Designing a minibinder against a bacterial DUF779 domain-containing protein

Target sequence: MDLRFTDRARTLLAEIRAENPSDTLVILVGGGCCENTAPILMKNFRVGRGDRLMGEAEGVGVYASTDVYPLIEGTPSVIDVTDGAGAGSFSLEVRRGVRLTLRPFRGSPAP

Starting binder sequence: SEAEVEEAIKQYARKVYKAFKRGDYKEIHKIFKNFMNTLIEEYGFSEDEAENYESKLIQAVREMQ

Co-folded model of the target and the binder:
Amino acid sequence: MDLRFTDRARTLLAEIRAENPSDTLVILVGGGCCENTAPILMKNFRVGRGDRLMGEAEGVGVYASTDVYPLIEGTPSVIDVTDGAGAGSFSLEVRRGVRLTLRPFRGSPAP
Amino acid sequence: SEAEVEEAIKQYARKVYKAFKRGDYKEIHKIFKNFMNTLIEEYGFSEDEAENYESKLIQAVREMQ
């Protein structure tokens, strides 16, 4: 799985992790209760057997549900941060006025 | 109380599951927002405490599938 994180995303995740030092942080993409591709940052979420690891940064694992993983598995993707509130108001970063996103990128593996 | 919170989780999870079956993601968002507001405003939880229950709500919904 080719998953990248922007510098802004890594910084955000490090800051949230530092604010929650005794908690486990997880990003879930999909999950049967939310928008299919919106990443949701949660603390102390139990990853299910059908959830597939997409990547990891700053000690935060990114998982996709069984239904979603095949849809994105072959597409290079990036976790980024945008300003302003959007879908997924219950994601931990939203109270900071930002939103995590998962988007494809058109780049090749080489710079 | 803890018993009241656990019952609330079950009731909200049923609402989320029904909305998910209809594909009504706007309603799912509203249900989650209302759940968090109930925990903070009616049950007196801090935001950090409510965030832990949010993951429990998601887990409960996934268990219905």

All structures and outcomes described here are model predictions, and none has been tested experimentally.

Judged against the starting design, the S55N+Q59M variant is predicted to hold the target more loosely. In the binder's third helix, S55 hydrogen bonds to the backbone of target K43 and rests against target F45, while Q59 only grazes target F45 and R46. The variant cannot be placed reliably, so its contacts are unknown. Asparagine may fit poorly where the small serine sits, though the methionine could also be responsible. The starting design stays.

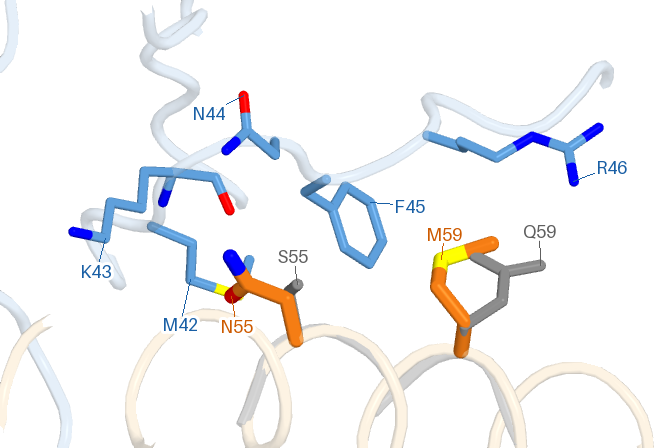
S55N+Q59M laid onto the earlier design's pose near target K43, N44, F45 and R46, with old side chains in gray, new ones in orange and target residues in blue. The close-ups each come from a single predicted structure, whose polar contacts are dashed; a bond that most other predictions lack is treated as absent in the text.

With H29E+E47Q+D48S, predicted binding improves over the starting design. Position 29, in the binder's second helix, lies against target G88 as either histidine or glutamate. In the third helix, Q47 still touches target R95, but the salt bridges that E47 and D48 made to that arginine are gone. S48 keeps the backbone hydrogen bond to target K43 and adds another to the same residue. Binder E51 already pairs with R95, so the neighboring acids may have been dispensable. All three mutations are carried forward.

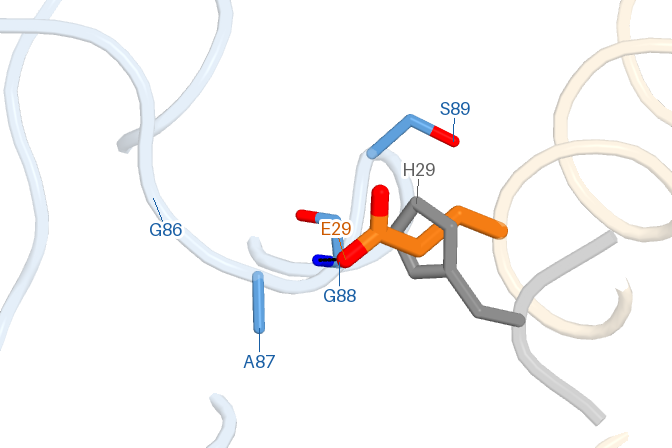
H29E beside target G86, A87, G88 and S89.

K56Q+I58Y, in the third helix, is predicted to favor binding relative to the best design so far. Position 56 makes no lasting contact before or after. I58 sat against target C33, M42 and F90; the tyrosine keeps these, reaches L28, C34 and F45, and hydrogen bonds to the backbone of C33. Binder I28 and F32 also come to rest on target C34. The likely explanation is that a large ring fills this hydrophobic patch better than isoleucine, although K56Q is not tested separately. Both mutations are kept.

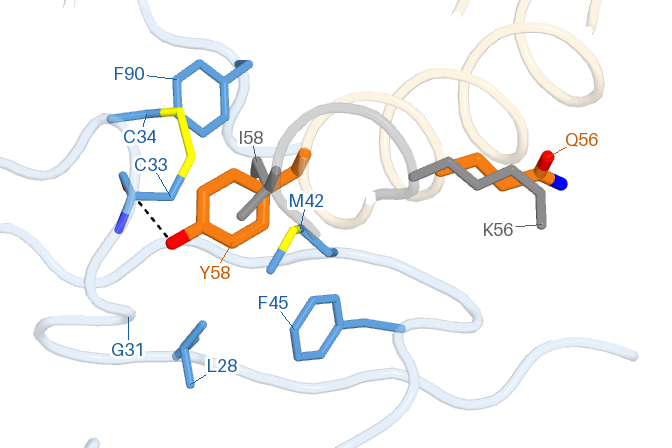
I58Y and K56Q, with target L28, C33, C34, M42, F45 and F90.

Against the best design so far, the Y25W+E29D+N52G+R62A variant has a much looser predicted hold. In the parent, binder Y25 lies on target C34 and E35, E29 lies on A87 and G88, and N52 hydrogen bonds to N44. Binder R62 touches target G31 and F45, hydrogen bonds to the G31 backbone and forms a salt bridge with D51. No dependable model of the new complex emerges. Glycine and alanine cannot supply those polar side-chain interactions, but the blame cannot be divided among the mutations, and none is kept.

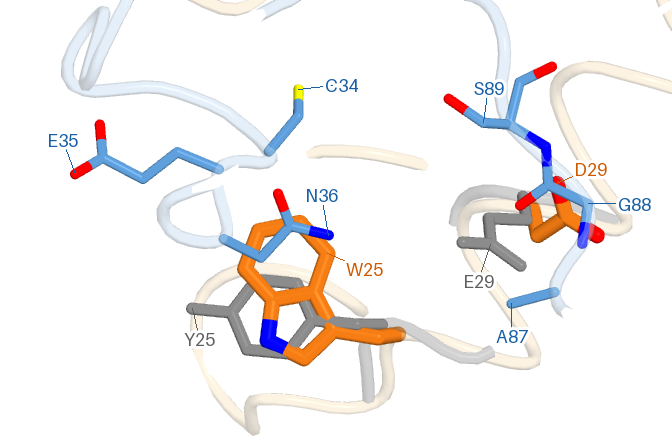
Y25W and E29D laid onto the earlier design's pose, near target C34, E35, N36, A87 and G88.

With M36R+N52T, computed binding improves over the best design so far. Position 36, in the second helix, has no steady partner as methionine or arginine. T52 preserves the hydrogen bond to target N44 and also nestles against it, plausibly helped by threonine's methyl group. Nearby, binder Y58 gains contact with target I40 but loses its hydrogen bond to the C33 backbone, which suggests that packing matters more to the tyrosine than that bond does. The pair is carried forward.

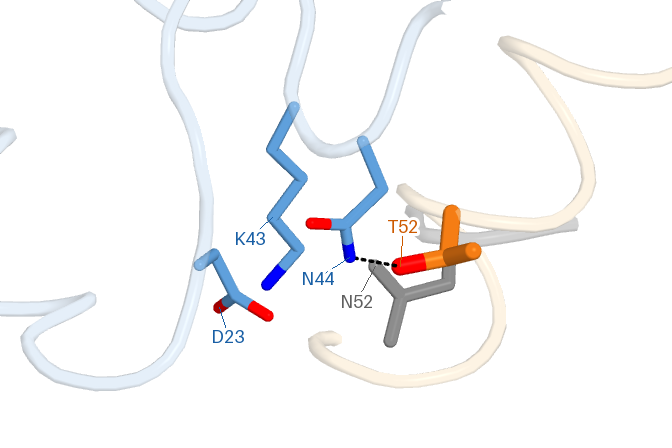
N52T near target D23, K43 and N44.

Q47N+T52D+S55Y+R62M, all in the third helix, is predicted to strongly disfavor binding relative to the best design so far. Binder Q47 only skims target R95, but T52 engages N44, S55 bonds to the K43 backbone, and R62 pairs with D51. The variant's placement is too uncertain to read. Methionine cannot make the salt bridge, and tyrosine may be too bulky for the serine's position, so there are several possible causes. The variant is dropped.

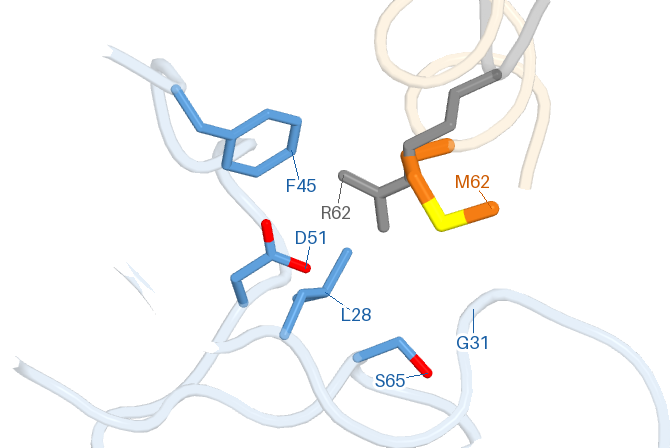
R62M among target L28, G31, F45, D51 and S65.

Judged against the best design so far, the A3R+E29G+K30R+F45V variant is predicted to hold the target more firmly. Binder positions 3, in the first helix, 30, in the second, and 45, in a loop, make no sustained target contact before or after. E29 lay against target G88, which G29 now only brushes, and binder R62 regains contact with target G31. These contacts do little to explain the gain. Removing an acid beside a glycine-rich target loop may help, or the effect may arise within the binder. All four mutations are adopted.

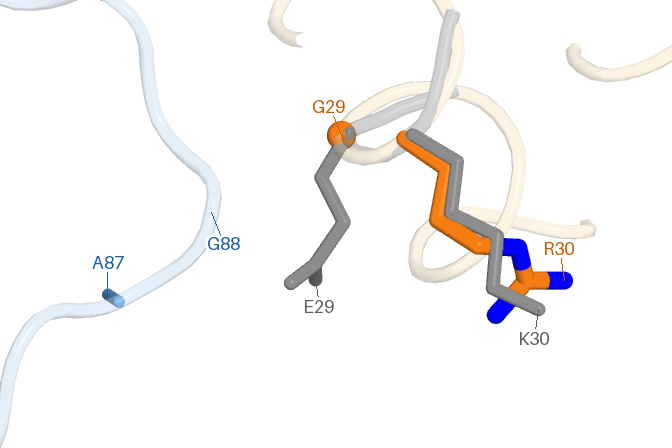
E29G and K30R near target A87 and G88.

With V16A+E51D+Y58V, predicted binding deteriorates versus the best design so far. Binder A16 loses the faint contact that valine had with target C33 and C34. Aspartate at binder position 51 retains the salt bridges to target K43 and R95. V58 still touches target C33, M42, F45 and F90 but no longer reaches L28, C34 or I40, and binder S48 loses its backbone hydrogen bond to K43. An underfilled hydrophobic patch is the most natural reading, though it is not isolated here. The mutations are discarded.

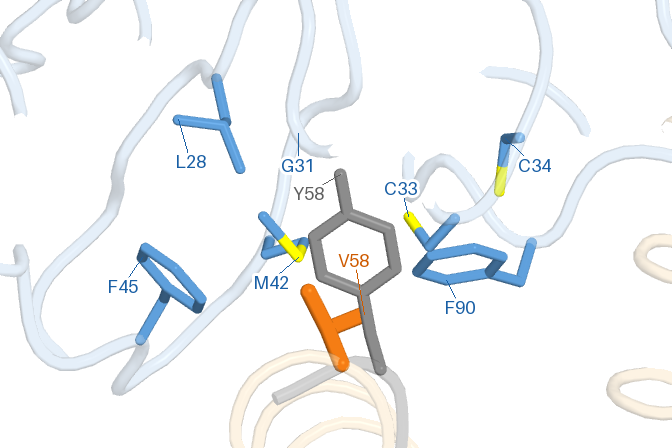
Y58V with target L28, C33, C34, M42, F45 and F90.

F32L+E54P+Y58H+Q65N is expected to disfavor binding strongly compared with the best design so far. Binder F32 normally covers target C34 and F90, E54 also leans on F90, Y58 spans the hydrophobic patch, and the terminal Q65 hydrogen bonds to the G32 backbone. The variant has no trustworthy bound structure. It shrinks both aromatic side chains around F90 and puts a proline inside the third helix, where it could break backbone hydrogen bonding. Nothing is retained.

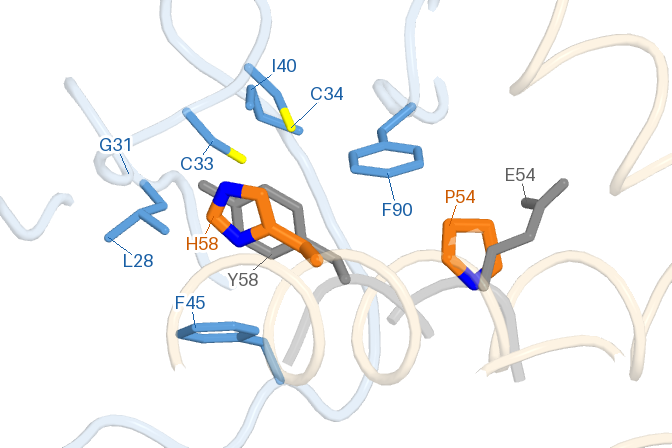
Y58H and E54P with target L28, C33, C34, I40, F45 and F90.

Measured by prediction against the best design so far, the F20K+E54V variant's hold is looser. F20, in the binder's first helix, lies across target G32 and C33. Lysine still touches C33 and hydrogen bonds to the G32 backbone, while binder Q65 loses its own bond to that backbone. V54 stays against target F90, but binder Y58 slips away from I40. Trading a ring for a flexible, charged chain may be costly, as may valine's weak preference for helices. Neither mutation is kept.

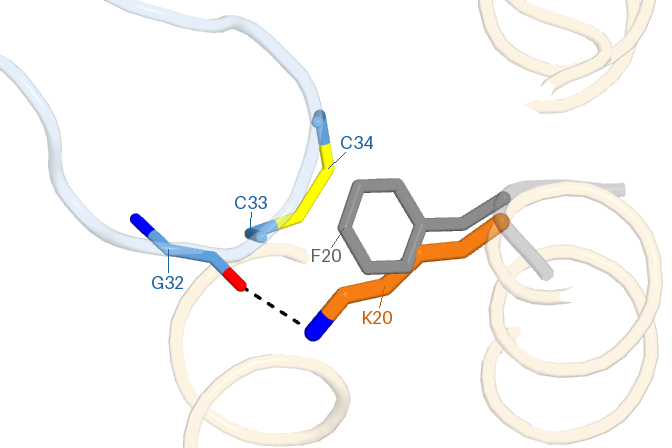
F20K beside target G32, C33 and C34.

With F32Y+R62H, modelled binding deteriorates sharply versus the best design so far. Y32 touches target C34 and F90 just as phenylalanine did. H62 still meets target L28, but it has only a hydrogen bond to D51 in place of the salt bridge, and it loses G31 and F45 altogether. Binder Q65 also lets go of target G32, while Q59 picks up R46. The contacts point to histidine being too short and too weakly charged, although the added hydroxyl at position 32 could contribute. The variant is set aside.

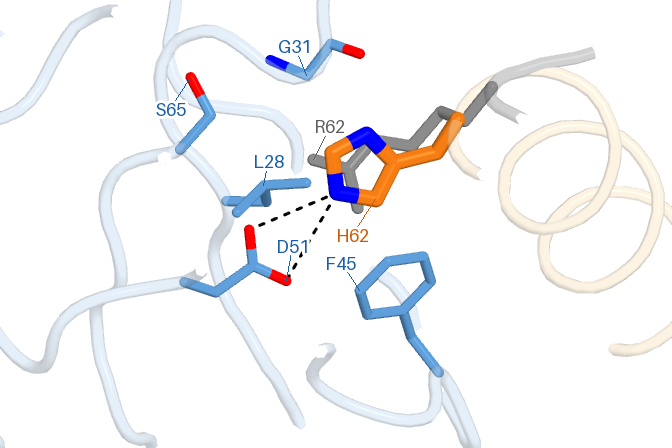
R62H among target L28, G31, F45, D51 and S65.

G29E+K33A+I40V, in the binder's second helix, is predicted to disfavor binding relative to the best design so far. Glutamate restores the fuller contact with target G88, while binder positions 33 and 40 make no stable contact in either form. Extra contact with this loop is evidently no guarantee of a better prediction, and the contacts leave the decline unexplained. The mutations are not carried forward.

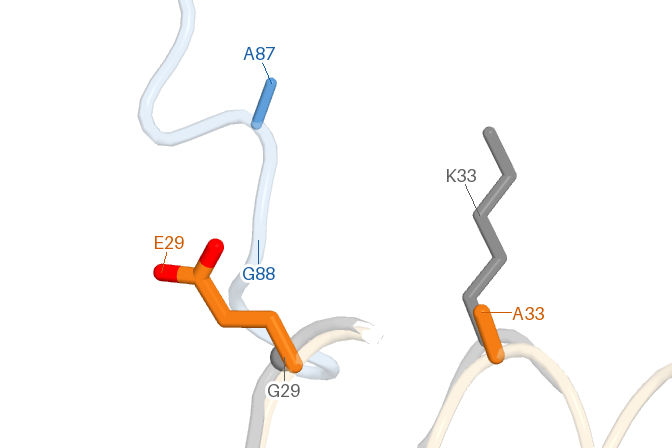
G29E and K33A near target A87 and G88.

Set against the best design so far, the G29E+E54V variant is predicted to hold more loosely. E29 again meets target G88, and V54 again meets F90. Farther along the third helix, binder R62 loses its packing and hydrogen bond with target G31, and Q65 loses its bond to G32. The Q65 bond also disappeared in the other E54V variant, hinting that valine disturbs how the end of this helix sits. Both mutations have appeared in other weaker variants, so either may be at fault, and neither is adopted.

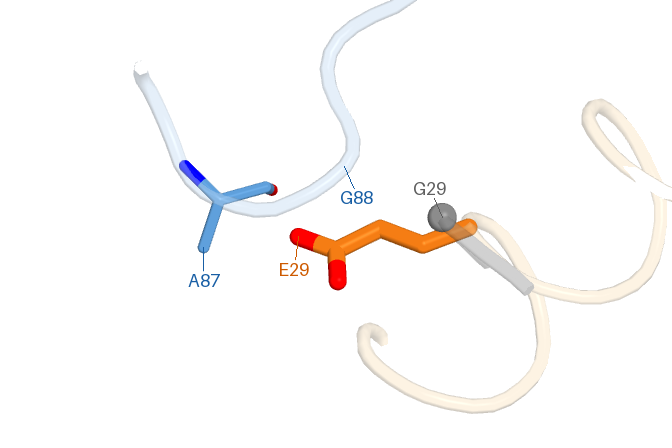
G29E beside target A87 and G88.

With Y25R+I28F+E51I+V61I, predicted binding falls far below that of the best design so far. Binder Y25 and I28 ordinarily rest on target C34, with Y25 also hydrogen bonding to N36. Binder V61 touches target C33, and E51 bridges K43 and R95. The model cannot settle on a position for the variant. Isoleucine would leave those basic residues without their acidic partner, and the other mutations may crowd the cysteine-bearing loop. The variant is rejected.

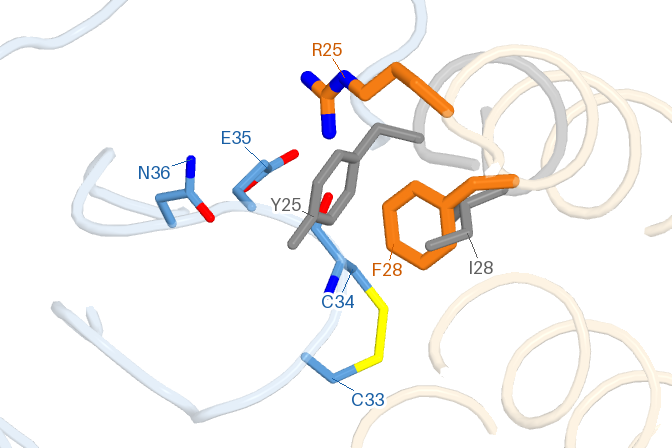
Y25R and I28F laid onto the earlier design's pose, near target C33, C34, E35 and N36.

Q47S+Y58R is computed to disfavor binding strongly relative to the best design so far. Binder Q47 has no steady target contact in this parent, whereas Y58 is surrounded by nonpolar target side chains, including L28, I40, M42, F45 and F90. No reliable complex is obtained. Arginine is the likelier cause, since burying a charge among such residues is usually costly. The parent is retained.

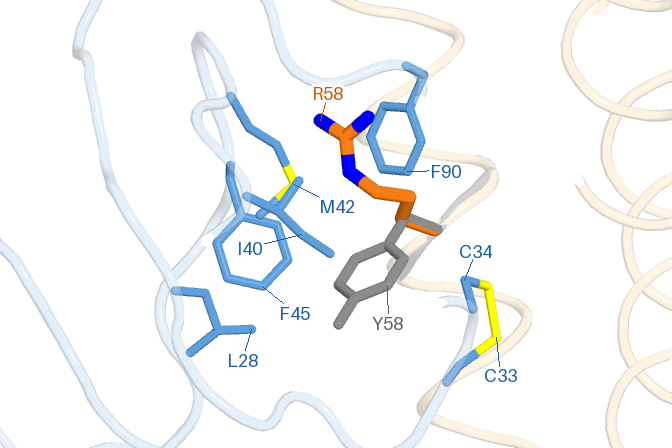
Y58R laid onto the earlier design's pose, among target L28, C33, C34, I40, M42, F45 and F90.

Judged against the best design so far, the R62N+Q65A variant's predicted hold is far looser. N62 hydrogen bonds to the backbone of target G31 and C33, but gives up the D51 salt bridge and the packing against L28, G31 and F45. A65 cannot maintain the bond to target G32. Backbone bonds at position 62, even with a new one from binder Q59 to target R46, apparently do not make up for the combined losses. Both mutations are dropped.

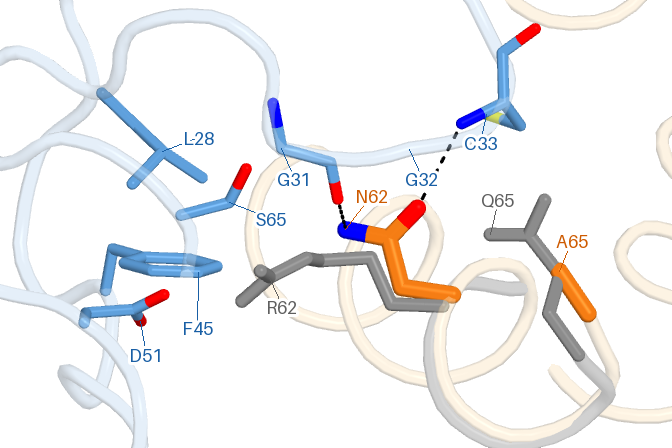
R62N+Q65A near target L28, G31, G32, C33, F45 and D51.

With I28V+G29D+Y43F+E54M, expected binding deteriorates versus the best design so far. The shorter binder V28 leaves target C34 and only grazes C33. D29 lies against target G88, M54 stays on F90, and binder position 43 remains out of steady contact. Binder Y58 shifts from target I40 toward G31, where R62 loses its packing. Poorer coverage of the cysteines or the acid at position 29 could be responsible, but these small rearrangements single out neither. The variant is not kept.

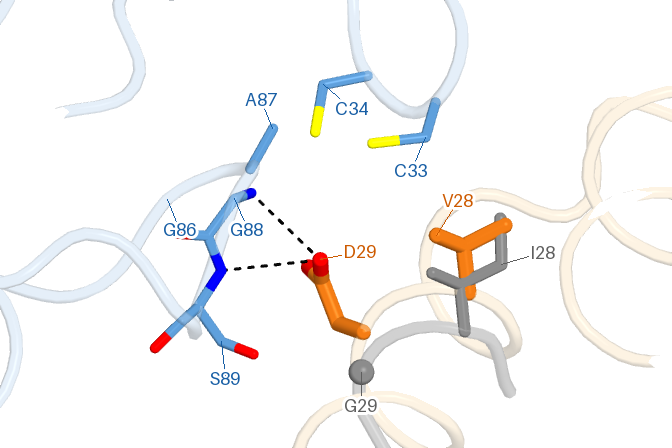
G29D and I28V near target C33, C34, A87, G88 and S89.

Y25H+S55Y is predicted to weigh heavily against binding compared with the best design so far. Binder Y25 had been resting on target C34 and bonding to N36, and S55 had been tucked against F45 and the K43 backbone. The variant's bound arrangement is unresolved. Every variant that enlarges S55 has lost a reliable placement, consistent with limited room there, though each carried other mutations too. This one is also discarded.

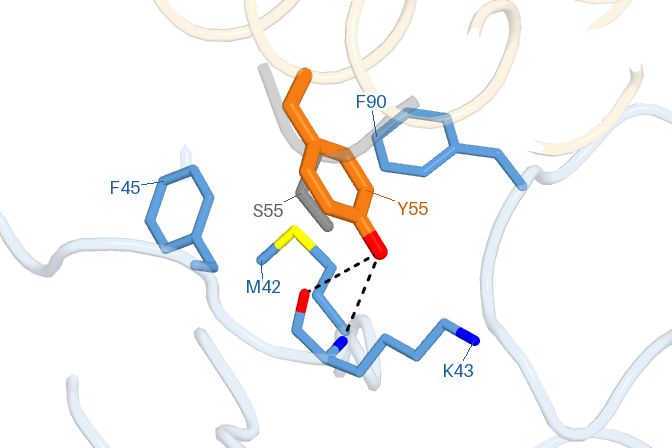
S55Y beside target M42, K43, F45 and F90.

Against the best design so far, the V16A+I28V+E51D+Y58E variant is predicted to hold the target far more loosely. As before, binder A16 makes no steady contact and the aspartate at position 51 keeps its salt bridges; V28 moves from target C34 to C33. E58 touches only target M42, F45 and F90, while binder V61 loses C33 and R62 loses G31. The drop is steeper than with V16A+E51D+Y58V, suggesting that a charge suits this patch even less than a small hydrophobic residue, although I28V also differs. The variant is dropped.

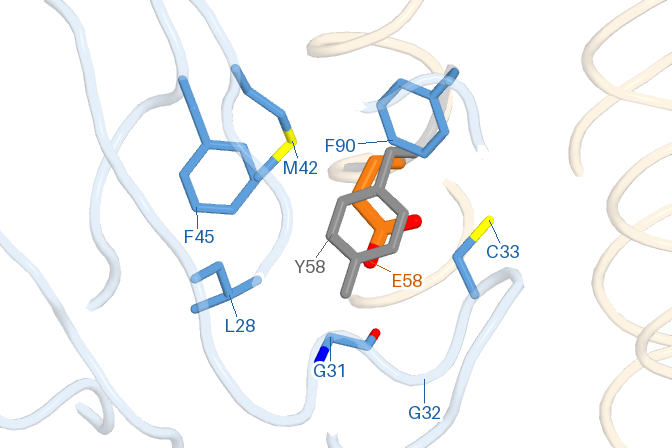
Y58E with target L28, G31, C33, M42, F45 and F90.

The best design overall is the A3R+E29G+K30R+F45V variant. Relative to the start it carries A3R+H29G+K30R+M36R+F45V+E47Q+D48S+N52T+K56Q+I58Y, and it is predicted to bind far better, with a confidently modelled interface.

Final binder sequence: SEREVEEAIKQYARKVYKAFKRGDYKEIGRIFKNFRNTLIEEYGVSQSEAETYESQLYQAVREMQ

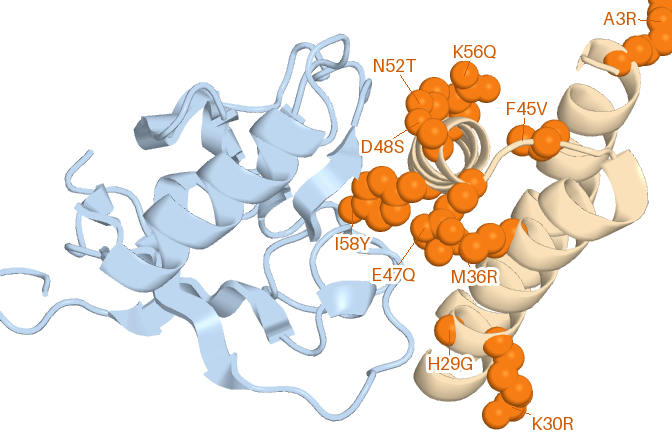
The whole final complex, with the target in pale blue, the binder in pale orange and side chains that differ from the start as orange spheres.

The predictions favor a binder that fills the target's hydrophobic patch, formed by L28, C33, C34, I40, M42, F45 and F90, with a large, uncharged aromatic residue, here Y58. Binder F20, Y25, I28, F32 and V61 add hydrophobic cover over the cysteine-bearing loop. Around this core, the favored arrangement has a long basic side chain at position 62 reaching target D51 and the G31 backbone, and an acid at 51 between target K43 and R95. Small hydroxyl-bearing residues at 48, 52 and 55 suit target K43 and N44, and glutamine at 65 bonds to the G32 backbone.

The predictions disfavor variants with a smaller or charged residue at 58, a replacement for R62, more bulk at 55, or proline, valine or methionine in place of E54. Once glycine occupies position 29, variants that put an acid back also fare worse. Because every variant combines mutations, these preferences are inferred from patterns, with the best support at positions 58 and 62.